# A minibinder against a thymidylate kinase-like domain

A phenylalanine on a helix sits in the middle of this site, with hydrophobic side chains beside it and charged ones around the rim. The target is a thymidylate kinase-like domain-containing protein from Bacteria candidate phyla, and the binder has 87 residues. All structures and effects on binding here are computed, not measured.

Target: MGYKRIEIDGNDGTGKTTRVKFLKKMYPGYEILDRGLLSQWVMEDFRFNGGYQIDQLMGFREDTLYITLYTTVEKSQERIVKRGDSLDEEYHNKEDLRKYNARFAFLAQHERVNFIKSDDFVESMEQICSLIDSD

Starting binder: MSKFDSESDEDEFEDLLEILEEVAEEMGLPKKALRKLFEKAPKLKMPPSEFAAKAIVLIKELAKSGSSDDDDDDFVERVFRRRDRDR

The binder meets that phenylalanine, target F22, with helices 1 and 3. Each trial edits the best design so far, called the parent. Edits always name binder residues.

## Helix 1 and the target's lysines

Trial 1. The E12M, L16M, E22R variant's affinity is estimated to be far lower than the parent's. In the parent, binder E12 forms a salt bridge with target K25, and binder L16 packs against the same lysine. Binder E22 pairs with target K21 and hydrogen-bonds to T18. The variant has no reliable pose, but removing acids from a basic patch is a plausible cause.

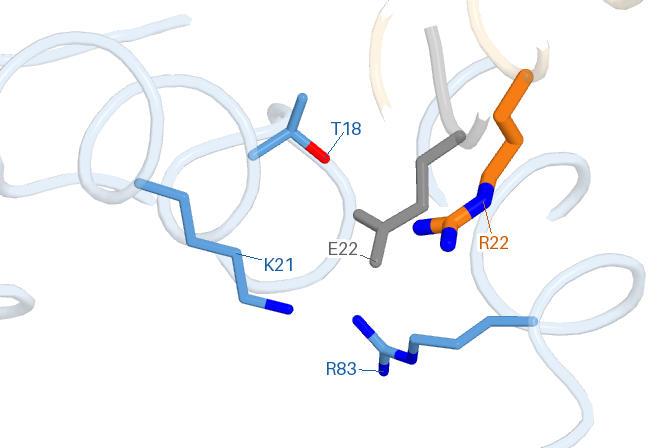
E22R near target T18, K21 and R83, with the old side chain gray, the new one orange and target residues blue. In every panel, a dashed line is a polar contact in that particular model; the description keeps to bonds found in a majority of the models.

Trial 2. D15E, M27R and I56L together seem to hurt predicted binding. The parent's D15 pairs with target K25, its M27 rests on F121 and V122, and its I56 on F22, M26 and M125. The variant's placement is uncertain. Arginine is the likeliest culprit, since it brings charge to a hydrophobic contact.

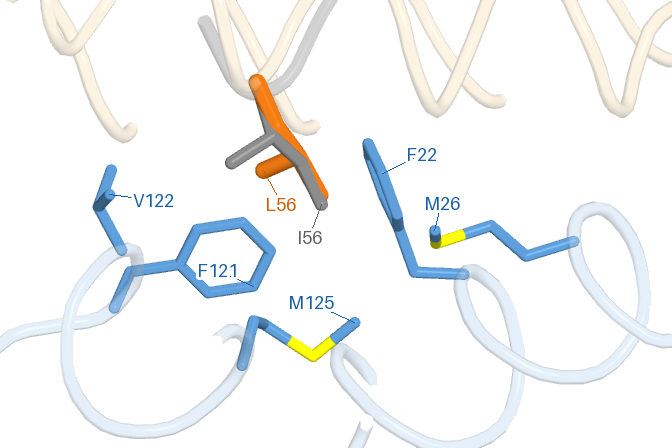
I56L among target F22, M26, F121, V122 and M125.

Trial 3. The set E12L, E22Q, E25R is predicted to underperform the parent badly. It removes the acids paired with target K25 and K21, and puts a positive charge where the binder grazes target K82. No dependable pose emerges, though lost charge complementarity would fit the result.

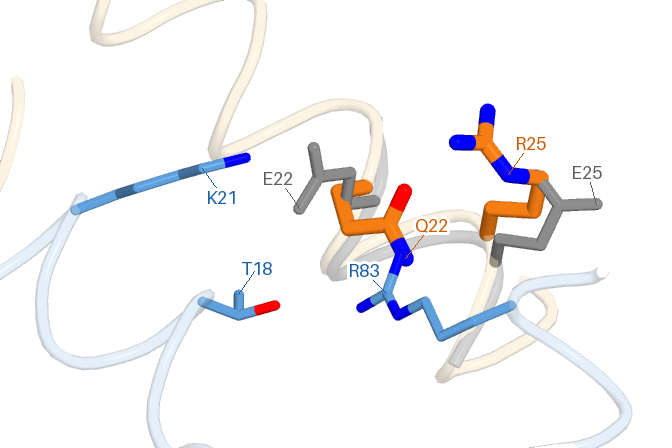
E22Q and E25R overlaid on the parent's pose, near target T18, K21 and R83.

## The polar rim and the hydrophobic centre

Trial 4. For E12L, S49I and K60I, the predicted binding outlook is strongly negative. The parent's S49 lies against target M26 and P28, while its K60 packs on V122 and pairs with E126. The variant cannot be placed with confidence, but its hydrophobic side chains could make neither that salt bridge nor the one to target K25.

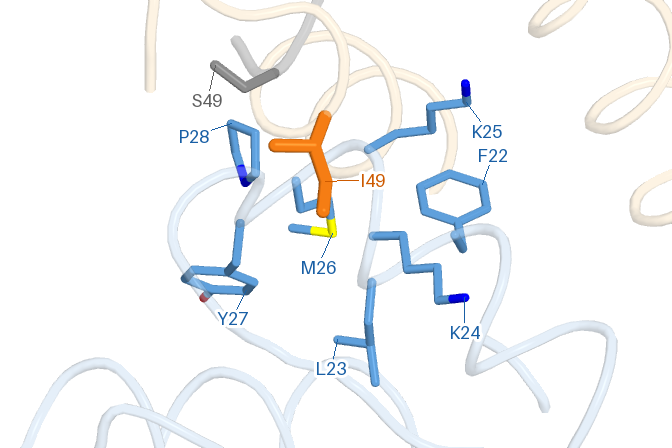
S49I overlaid on the parent's pose, beside target F22 through P28.

Trial 5. With E14R and D15E, predicted binding stays about the same, and the parent is kept. Binder position 14 makes no steady contact with either side chain. The longer acid at 15 keeps the salt bridge to target K25 and adds packing against it, without evident gain.

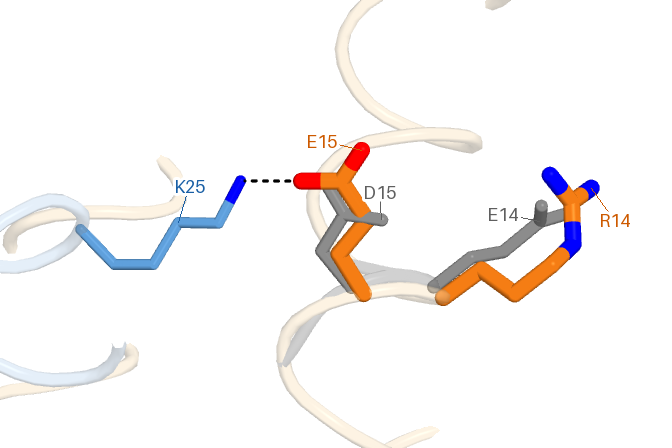
D15E and E14R, with target K25.

Trial 6. The L20I, M27Q, I56K variant's affinity is estimated to fall far below the parent's. All three positions serve the hydrophobic centre: binder L20 and I56 touch target F22, and binder M27 touches F121 and V122. The new pose is unresolved, but burying an amide and a charge there would probably be costly.

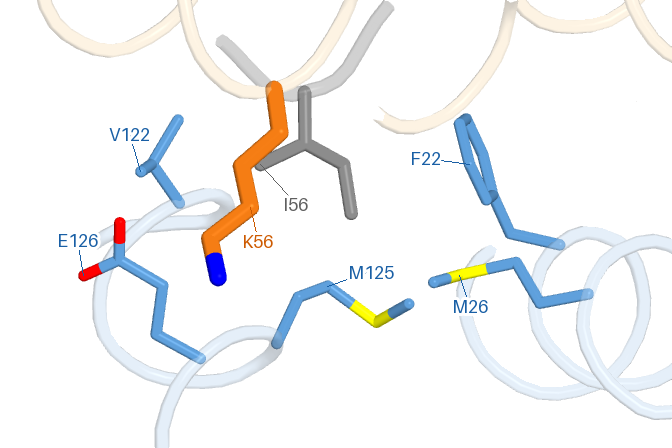
I56K overlaid on the parent's pose, among target F22, M26, V122, M125 and E126.

Trial 7. L20A, E22L and S49E appear to weaken predicted binding. Alanine shortens a side chain that reached target F22, leucine cannot make the polar bonds to T18 and K21, and glutamate puts charge beside M26 and P28. Without a reliable pose, any of them could be responsible.

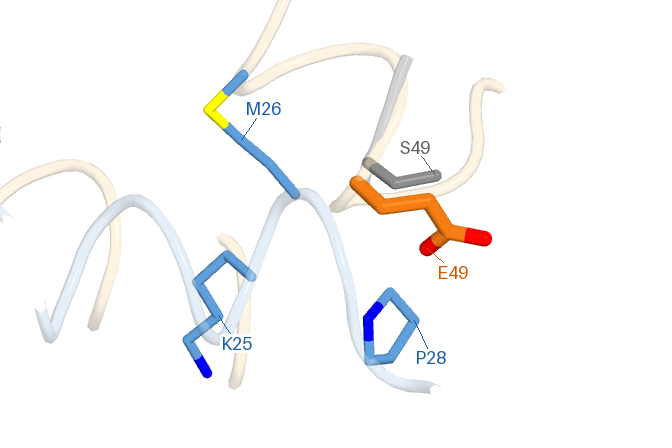
S49E beside target K25, M26 and P28.

## Helix 3 and the surface around target M26

Trial 8. The set A53K, I56L, K60R is predicted to outperform the parent, and it becomes the new parent. Binder A53 hardly reached target M26, whereas lysine packs on M26 and Y27, presumably through its long aliphatic stem. Binder R60 keeps the V122 contact and E126 salt bridge, and adds packing on E126. These gains may outweigh the losses: binder L56 retains only target M125, and binder E26 loses its bridge to R19.

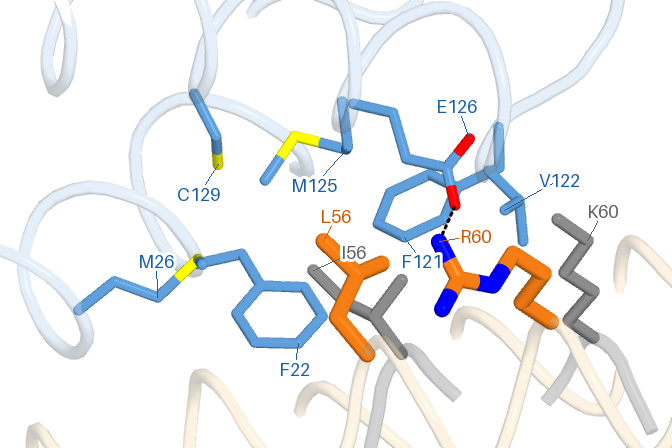
I56L and K60R near target F22, M26, F121, V122, M125, E126 and C129.

Trial 9. The computed binding outlook for P48R, K53R and R60Y is much worse. Arginine at 48 brings positive charge near target K25, which the proline only brushed. Arginine at 53 alters the side chain lying on M26 and Y27, and tyrosine cannot form the salt bridge to E126. The pose is too uncertain to separate these effects.

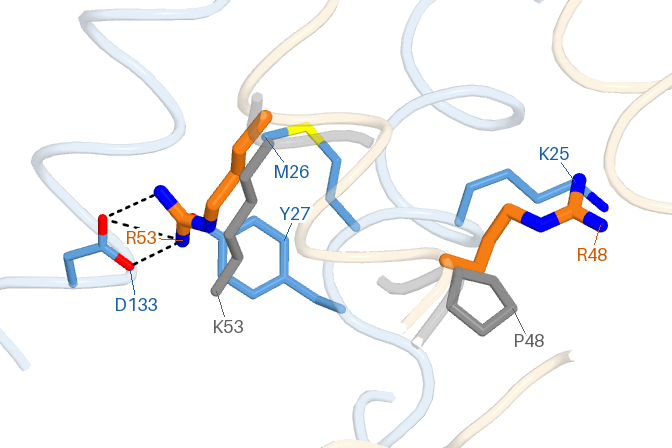
K53R and P48R near target K25, M26, Y27 and D133.

Trial 10. If you make L16Y and M27S, predicted binding drops sharply. The parent's L16 fits against target F22 and K25, where a ring may be too bulky. Serine is probably too small and polar to cover F121 and V122. The variant has no trustworthy pose to confirm either idea.

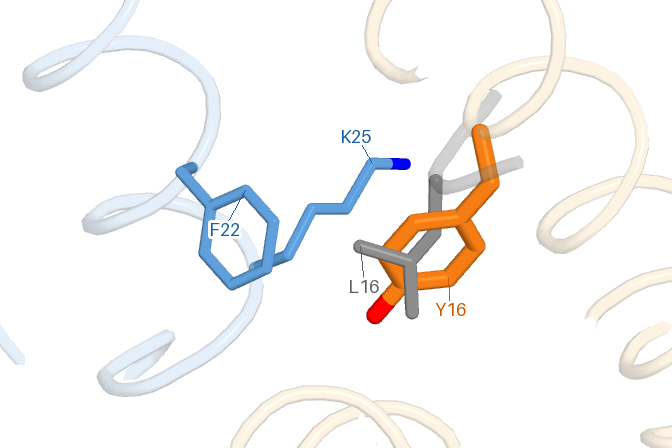
L16Y beside target F22 and K25.

Trial 11. The V23H, K53R, L56I variant's estimated affinity is far below the parent's, and its pose is unsettled. Histidine replaces a compact valine on target F121, and the other edits change the side chains touching M26, Y27 and M125. Isoleucine served at 56 in the starting binder, so suspicion falls more on the histidine or the arginine.

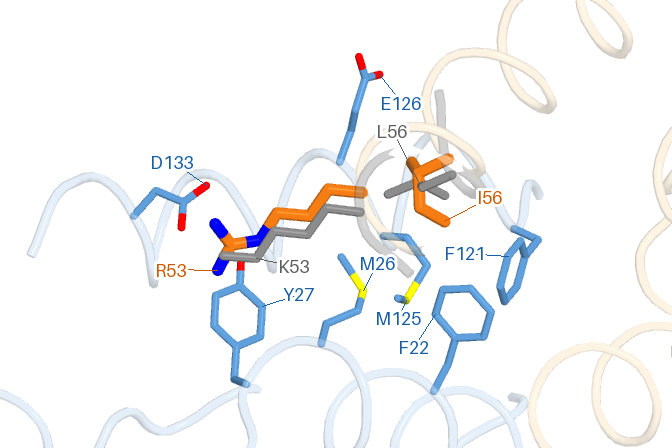
L56I and K53R near target F22, M26, Y27, F121, M125, E126 and D133.

Trial 12. E22Y with L56Y seems to hurt predicted binding severely. One tyrosine replaces the acid bonded to target T18 and K21, and the other replaces the leucine against M125. Lost charge pairing and crowding are both plausible, though no firm pose shows either.

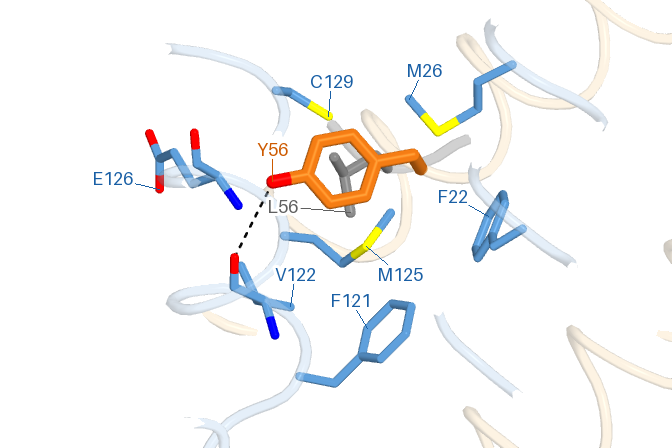
L56Y among target F22, M26, F121, V122, M125, E126 and C129.

## The edges of the site and target F121

Trial 13. The pair P48V, A63K is predicted to outperform the parent and is carried forward. Valine at 48 only skims target K25, as proline did. Alanine at 63 had no steady contact, but lysine reaches target D120 and forms a salt bridge. That bridge is the likelier source of the gain, although neither edit is tested alone.

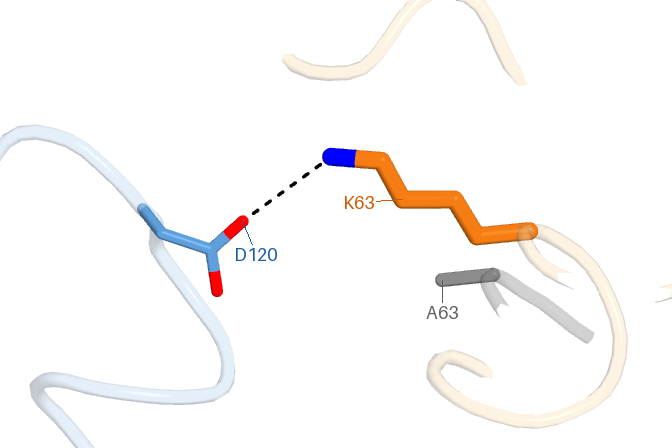
A63K with target D120.

Trial 14. For I19V, V23F and E26L, the predicted binding outlook is strongly negative. The shorter residue at 19 keeps target K21 and F22 but loses K25. Phenylalanine at 23 touches target F121 just as valine did, while leucine at 26 gives up the salt bridge to R79 and finds no other partner. Binder R60 gains packing on E126, apparently too little to compensate.

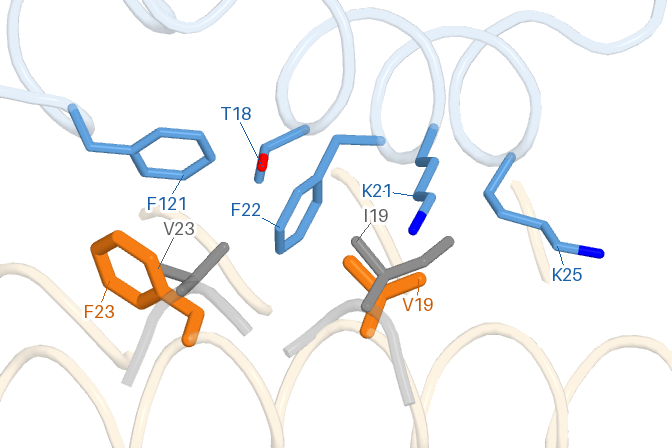
I19V and V23F near target T18, K21, F22, K25 and F121.

Trial 15. With D15Y and S49E, predicted binding goes down steeply. Tyrosine packs on target K21 and K25 but forfeits the salt bridge to K25. Binder I19 also loses that lysine, while binder V48 gains it. Glutamate at 49 keeps the contacts with target M26 and P28, possibly at the cost of holding a charge against nonpolar groups.

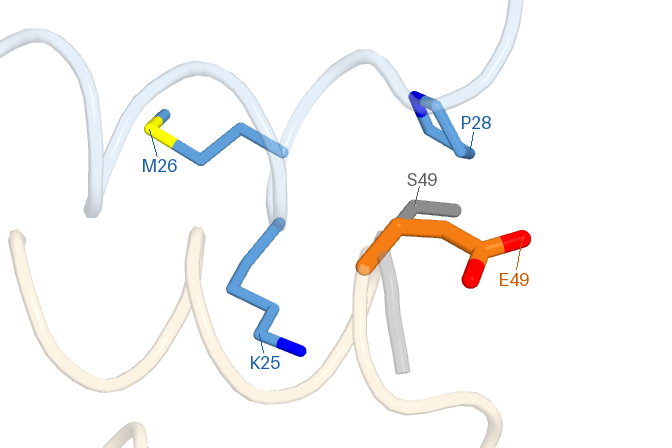
S49E against target K25, M26 and P28.

Trial 16. The D15E, M27V, K64D variant's affinity is estimated to be higher than the parent's, and all three edits are kept. The acid at 15 makes the same contacts with target K25, and position 64 has no steady contact before or after. Valine at 27 keeps target F121 but releases V122. Meanwhile, binder E26 gains packing on F121 and binder L56 on target M26. The smaller valine may let the helices settle closer, but its effect is not isolated.

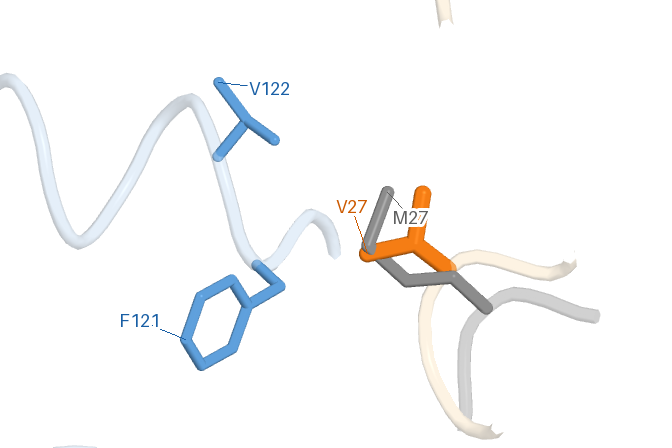
M27V beside target F121 and V122.

Trial 17. L16E, R60L and K63R seem to do serious harm to predicted binding. Glutamate puts charge against target F22, and leucine removes the partner of E126. Arginine could in principle still pair with target D120, but the variant has no reliable pose to show it.

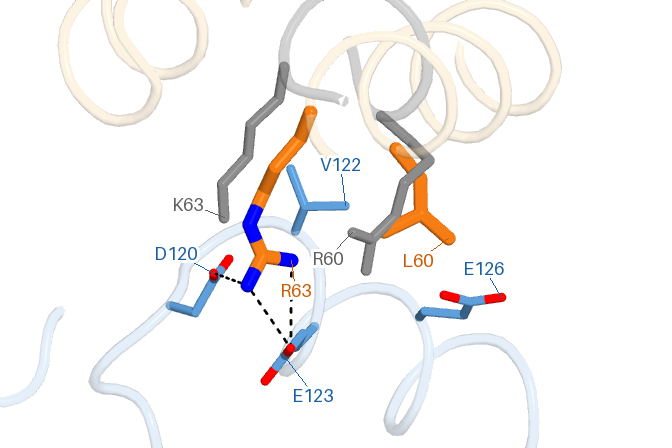
R60L and K63R near target D120, V122, E123 and E126.

## What the target wants

The best design comes from trial 16 and is predicted to bind far better than the start, with a confidently modelled interface. It carries D15E, M27V, P48V, A53K, I56L, K60R, A63K and K64D.

Final binder: MSKFDSESDEDEFEELLEILEEVAEEVGLPKKALRKLFEKAPKLKMPVSEFAKKALVLIRELKDSGSSDDDDDDFVERVFRRRDRDR

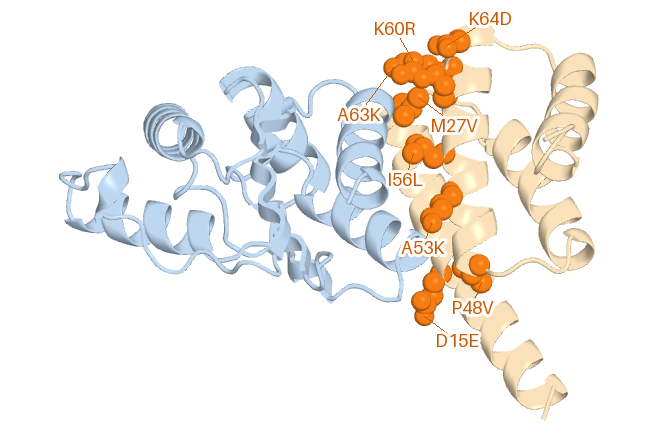
The final complex, with the target pale blue, the binder pale orange and the side chains that differ from the start as orange spheres.

At the centre, the predictions favor aliphatic side chains. Binder L16, I19, L20, V23, V27 and L56 together cover target F22, M26, F121 and M125. Binder S49 and A52 fit beside target M26, and binder K53 extends across M26 and Y27.

At the rim, they favor complementary charges. On helix 1, binder E12 and E15 pair with target K25, binder E22 with K21, and binder E26 with R19 and R79. On helix 3, binder R60 and K63 pair with target E126 and D120.

Since every trial combines edits, the cautions rest on patterns. The predictions argue against giving up these charge pairs, putting polar or aromatic side chains in the central positions, and placing isoleucine or glutamate at binder position 49.